Changing a nanobody step by step against ribosomal protein bL21

The target was large ribosomal subunit protein bL21 from Ureaplasma parvum serovar 3.

Target sequence: MFAIFQTGGKQYKVQQGEKIYVEKLDLEVGSKISFDQVIMVEGSVGTPFVKNAVVNATVIKQGKQKKINIIKFKSKKHHLKRQGHRQPYTQLVIDSISVK

Starting nanobody, numbered sequentially along the chain: QVQLVESGGGLVQAGGSLRLSCAASGFTSSIKAMAWFRRAPGKEREFVAAILVKQGVKYYADSVKGRFTISRDHAKNTVSLQMNSLRPEDTAVYYCAARTKPDFKVPKTGTIDYWGQGTRVTVSA

Computed backbone of the complex, before any changes:
Amino acid sequence: MFAIFQTGGKQYKVQQGEKIYVEKLDLEVGSKISFDQVIMVEGSVGTPFVKNAVVNATVIKQGKQKKINIIKFKSKKHHLKRQGHRQPYTQLVIDSISVK
Amino acid sequence: QVQLVESGGGLVQAGGSLRLSCAASGFTSSIKAMAWFRRAPGKEREFVAAILVKQGVKYYADSVKGRFTISRDHAKNTVSLQMNSLRPEDTAVYYCAARTKPDFKVPKTGTIDYWGQGTRVTVSA
């Protein structure tokens, strides 16, 4: 059974046991959380959300994406410019999908 | 600018259930998270449960997981706490809380922008 849920303006298609990356949530590893903005559960489509549907997850990692170098090329009279950026993320494992 | 009003407290036998409700009014569009805290006699306020308004993320203290369910009615800016399998140690004044910061943090008393007046829950043995 799969579900599509929304968090942070993004949608995620998930099944039990799947690992996903979401925008950082300031929670300790091992924290158990639930998502209630479920757009679809297999066989049911919400308007806008499926009532009584919940996606349960556990925080398994807090991290930052690998450094992204932004390279801006200018004319030959300008120096090559590099900027580092790392986007924070939270990794979750999907514990269960409930429809009550 | 935001007012929070709790209701639903009372006396209940151990093993019983109770549903708390919190209505938000005023500038409710500023609310980014709603939460429940509780204070047992002689103790500090402790976190019980939270819901992120925009993200739809729910989070529970370990002591209440599986027994308590937080839920939110988007249309009415109401948050509820369904409390099942109540124990005497759940006896406390329960407070509704709201946070206006856009980032999610584990709710601590010092990060709360608005508090309700509290509603008393007593669980008899």

All structures and binding effects described here were predicted by computation, and none was measured.

The first step introduced K58E and Y59R into the nanobody's CDR2 loop, and predicted binding was looser than for the starting design, which remained the template. Neither version could be placed reliably on the target, so contacts could not explain the loss.

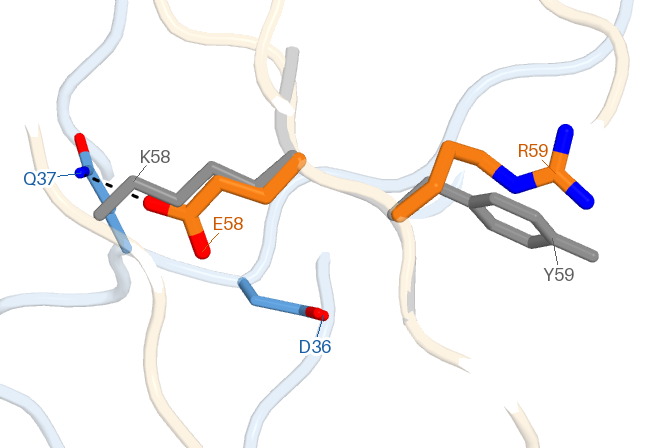
K58E and Y59R near target D36 and Q37, with the old binder laid onto the new pose, old side chains in gray, new ones in orange and target residues in blue. Dashes in these pictures mark polar contacts in a single prediction; only those that persist from model to model count as bonds in the text.

The modelled interaction suffered with Q55E, also in CDR2. This change replaced a neutral amide with a negative charge, but the binding geometry was still too uncertain to show why that mattered. The template kept Q55.

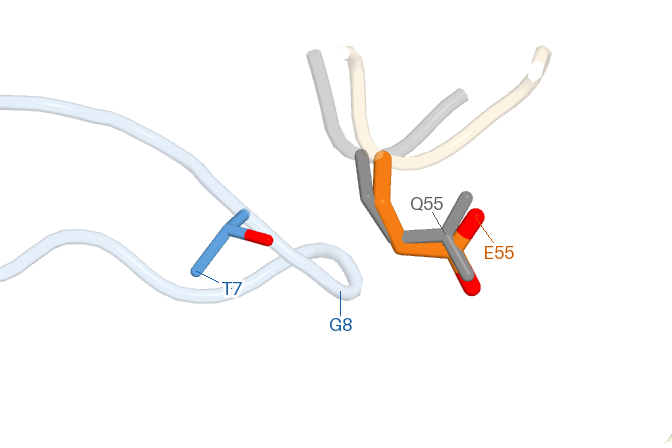
Q55E beside target T7 and G8.

Against the template, K58L in CDR2 with P102R in CDR3 likely won on binding, by a large predicted margin. The nanobody now had a well-defined position, in which its L58 formed a backbone-to-backbone hydrogen bond with target strand residue S34 and rested against both S34 and D36. Binder R102 made no lasting contact. That pointed to leucine as the more direct contributor, although the changes were not separated. Both entered the template.

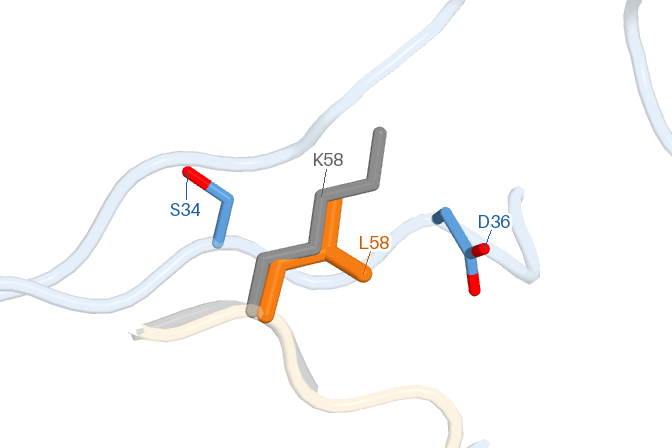
K58L with target S34 and D36.

When K105R was introduced into CDR3, predicted binding held steady. The lysine had lain against target D26, and arginine kept that contact while adding a salt bridge. An exposed charge pair competes with water, which may explain why it brought no clear gain. The template kept K105.

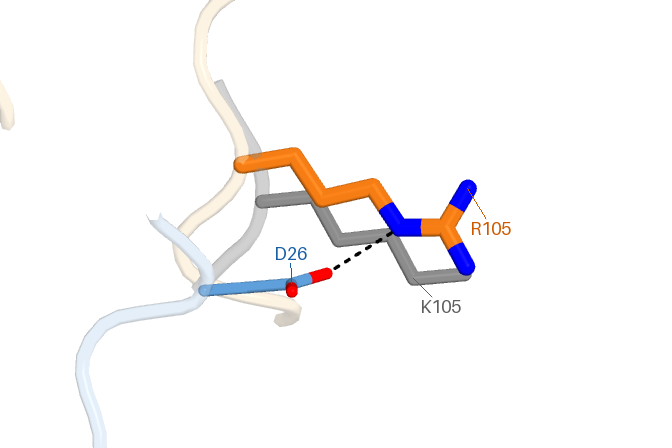
K105R beside target D26.

The computed interaction between the target and the L58N variant suffered. Asparagine preserved the backbone bond to target S34 and added a hydrogen bond to D36, but lost leucine's packing against both. The new polar bond apparently did not repay the loss of that close fit, and L58 stayed.

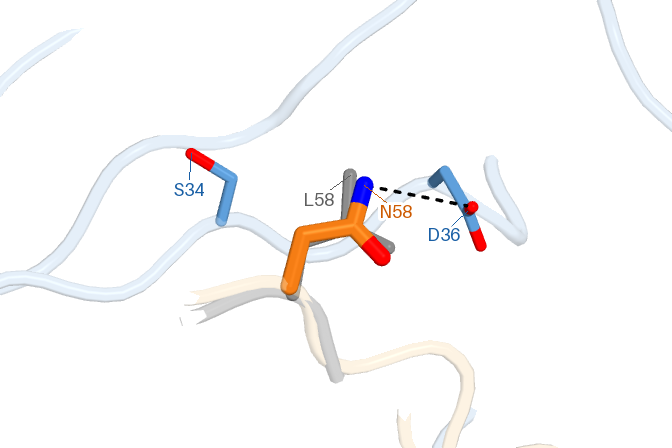
L58N with target S34 and D36.

Compared with the template, V57Y with L58Y in CDR2 was predicted to lose heavily on binding. Binder V57 had nestled against target L25, I33 and F35, a hydrophobic patch beside the L58 contact. With two tyrosines, the nanobody no longer had a reliable placement. The rings may have been too bulky, though neither could be blamed alone, and both were dropped.

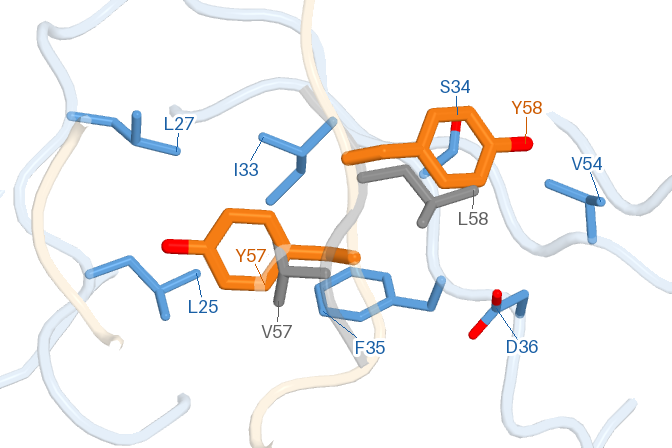
V57Y and L58Y among target L25, L27, I33, S34, F35, D36 and V54.

Introducing L58Q gave much looser predicted binding. Glutamine retained the backbone bond and packing at target S34 but lost the contact with D36. As with asparagine, the backbone bond survived while the design declined, suggesting that leucine's branched, nonpolar side chain mattered in its own right. The template was unchanged.

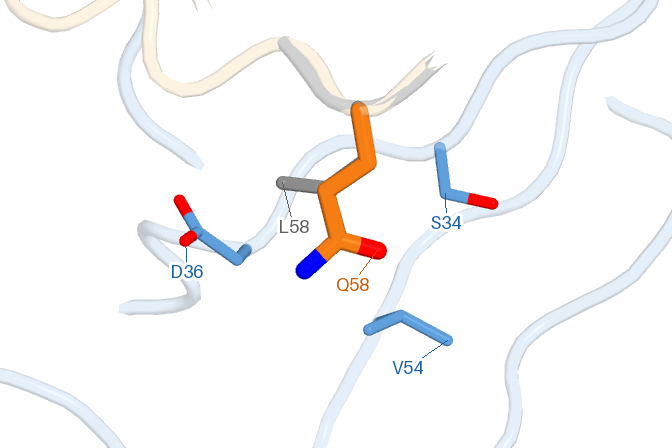
L58Q near target S34, D36 and V54.

The modelled interaction suffered greatly with the CDR2 changes L52K and L58D. Binder L52 had only grazed target L25, whereas L58 had sat against S34 and D36. The variant's position was uncertain. Repulsion between the new aspartate and target D36 was one possible cause, and a charged lysine near hydrophobic L25 was another. Neither change was kept.

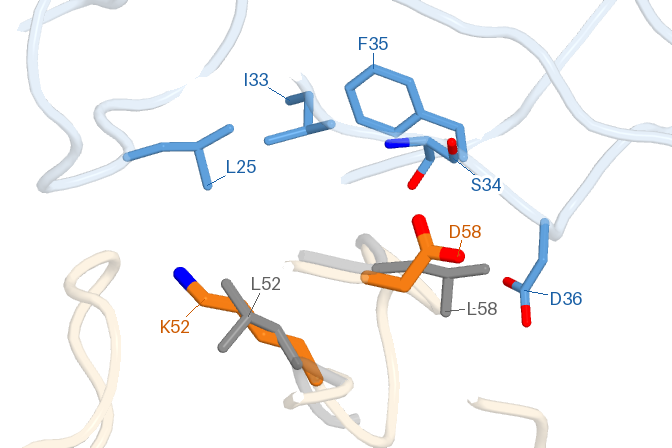
L58D and L52K, with the variant laid onto the earlier design's pose, near target L25, I33, S34, F35 and D36.

Against the template, F104G with K105L in CDR3 likely won on predicted binding. Binder F104 had merely brushed target K24, L25 and D26, but G104 formed a backbone-to-backbone hydrogen bond with D26. Binder L105 leaned on D26 as lysine had. Glycine allows backbone shapes that other residues resist, and it may have let the two loops meet. The credit belonged to the pair, and both were carried forward.

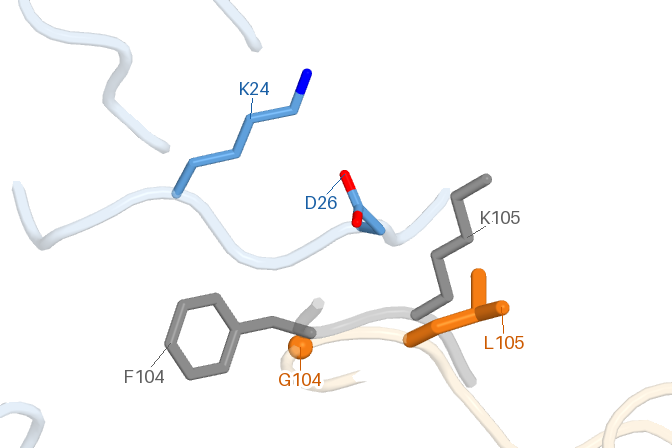
F104G and K105L with target K24 and D26.

With G56K in CDR2 and G104Q in CDR3, computed binding became much looser. Both glycines had made backbone bonds, G56 to target D36 and G104 to target D26, and both bonds disappeared. The lysine lay against target Q37 instead, and the glutamine hardly reached D26. Binder L105 also shifted from target D26 to L27, while binder V106 lost its contact with L27. The template kept both glycines.

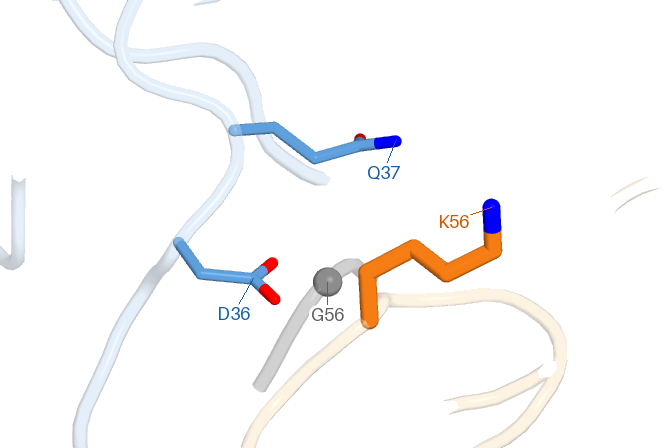
G56K beside target D36 and Q37.

The predicted interaction suffered greatly with G56L alone. Like lysine, leucine met target Q37 and gave up the backbone bond to D36. The effect reached CDR3, where G104 lost its bond to target D26 and L105 replaced V106 against target L27. Two chemically different side chains had now disrupted the same contacts, suggesting that position 56 needed glycine's small size or flexibility. G56 stayed.

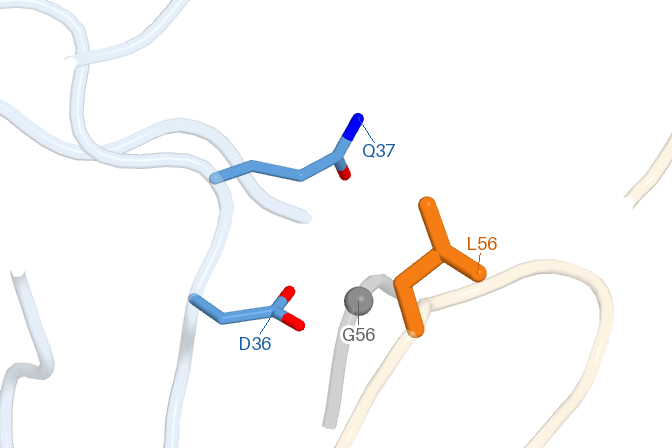
G56L beside target D36 and Q37.

Set against the template, V57L with L58F likely lost on binding, by a wide computed margin. Binder L57 still touched target L25, I33 and F35, while F58 kept the backbone bond to S34 and the packing against S34 and D36. Binder Y59 even gained a contact with target I33. The contacts therefore did not explain the loss, and the pair was discarded.

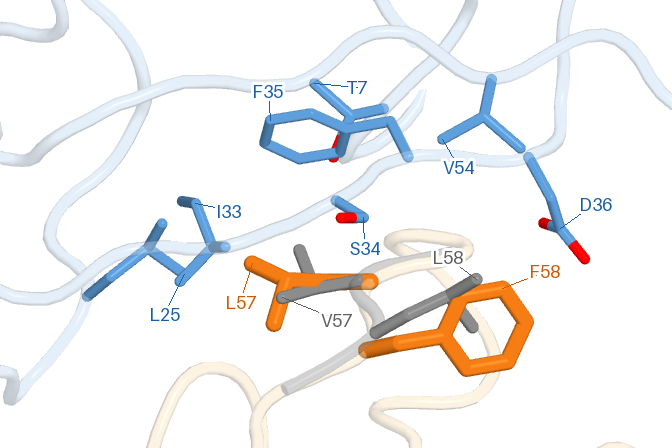
L58F and V57L among target T7, L25, I33, S34, F35, D36 and V54.

Introducing V57M left predicted binding about steady. Methionine covered the same hydrophobic patch as valine and also reached target L27, while binder K54 settled against target G8. The patch seemed to tolerate a longer, flexible side chain without rewarding it, so the template kept V57.

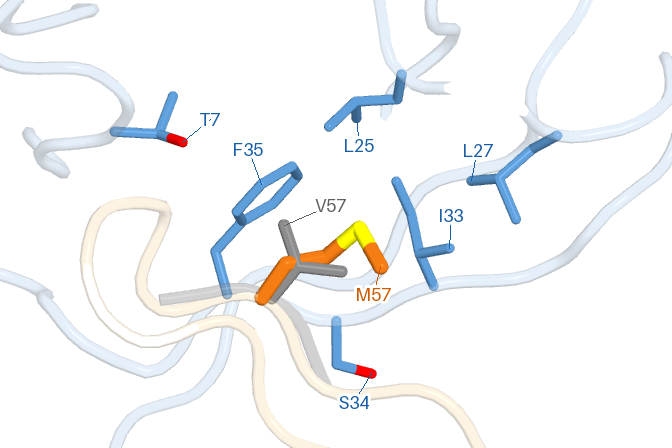
V57M among target T7, L25, L27, I33, S34 and F35.

The modelled interaction benefited from K54R in CDR2. Lysine had made only glancing contact with target G8 and Q37, whereas arginine formed a salt bridge with target E23. Its longer reach and broad charged group probably engaged a partner that lysine had missed. By contrast, the earlier K105R had bridged to a residue already in contact. R54 joined the template.

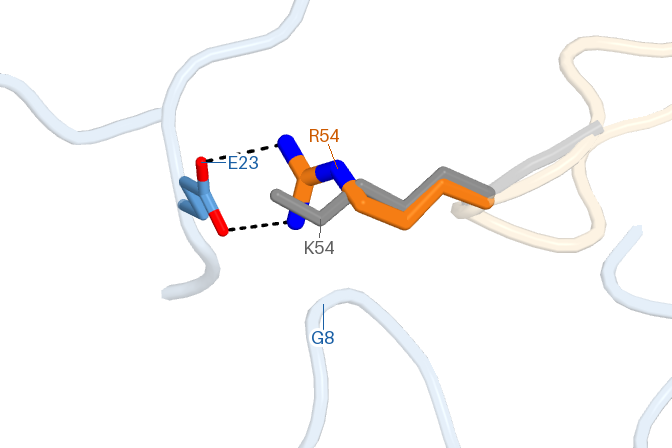
K54R with target G8 and E23.

Against this template, T100V with V106L in CDR3 likely tied on predicted binding. Binder position 100 had no persistent contact as either residue, and L106 rested on target L27 just as valine had. The similar contacts fitted the similar outcome, and neither change was adopted.

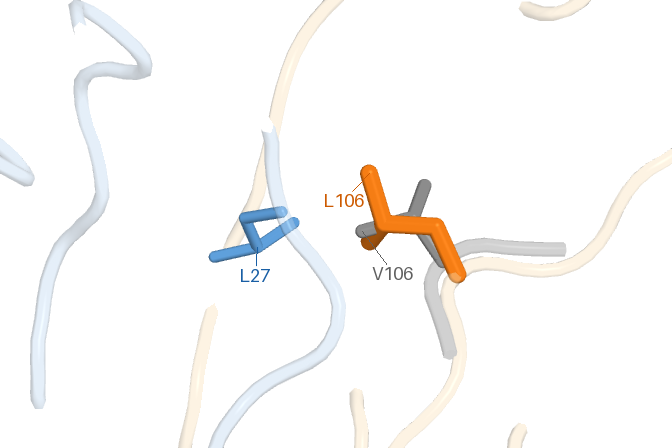
V106L beside target L27.

When K32D in CDR1 was introduced with V106L, predicted binding loosened. Binder L106 again met target L27, and position 32 made no stable contact before or after. Since V106L had been tolerated in the previous step, suspicion fell on K32D. Reversing a charge could have been unfavorable for approaching an acidic site, but no direct contact showed this. The template stood.

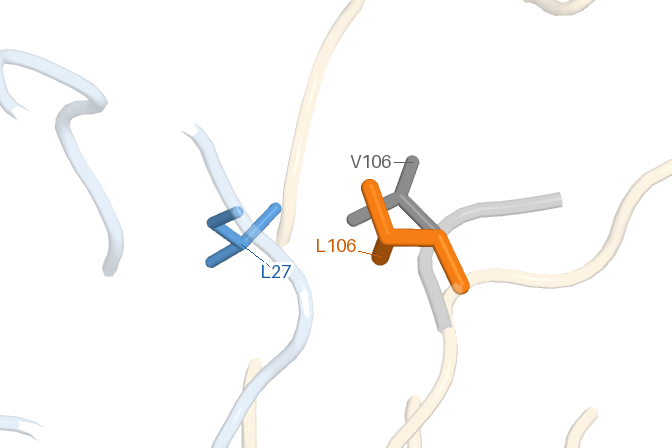
V106L and target L27 in close-up.

The computed interaction suffered greatly with L58S and V106F. Binder F106 maintained the contact with target L27. Serine kept the backbone bond to target S34 but lost the packing against S34 and D36. This echoed the other polar replacements of L58, although a cost from the larger ring at 106 could not be excluded. Neither change was kept.

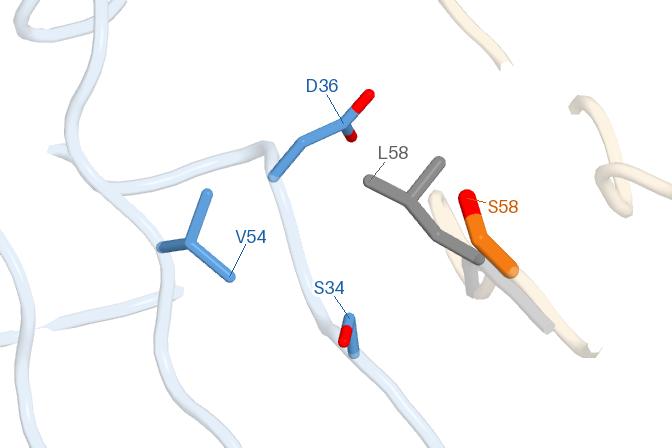
L58S near target S34, D36 and V54.

The best design overall carried K54R, K58L, P102R, F104G and K105L. It had a confidently modelled interface and was predicted to bind far better than the starting nanobody.

Final sequence: QVQLVESGGGLVQAGGSLRLSCAASGFTSSIKAMAWFRRAPGKEREFVAAILVRQGVLYYADSVKGRFTISRDHAKNTVSLQMNSLRPEDTAVYYCAARTKRDGLVPKTGTIDYWGQGTRVTVSA

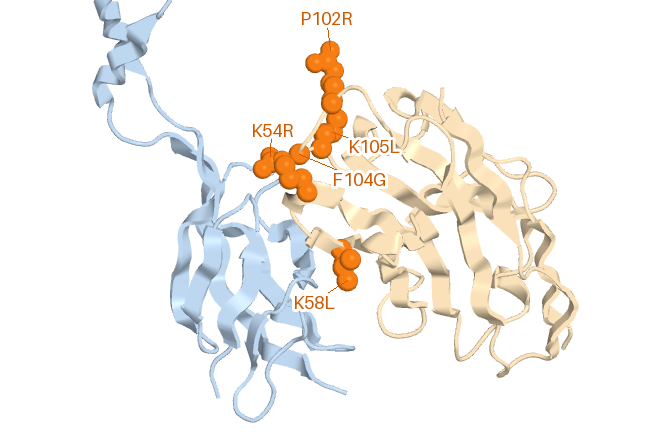
The whole final complex, with the target in pale blue, the binder in pale orange and side chains that differ from the start as orange spheres.

Against this target, the predictions favored an interface carried by binder positions 54 to 58 in CDR2. Arginine at 54 paired with target E23, while Q55 made a backbone hydrogen bond with target T7 and lay against L25. Glycine at 56 bonded to the backbone of target D36. Valine or methionine at 57 covered target L25, I33 and F35, and leucine at 58 combined a backbone bond to S34 with packing against S34 and D36. In CDR3, the favored arrangement was G104 and L105 at target D26, with valine or leucine at 106 against target L27.

The predictions argued against adding a side chain at 56 or placing a polar one at 58. Less directly, they disfavored enlarging 57 and 58 together and adding acidic residues, since every variant with a new negative charge fared worse. Extra contacts alone did not ensure a gain, and the favored designs kept their backbone hydrogen bonds with moderately sized nonpolar side chains beside them.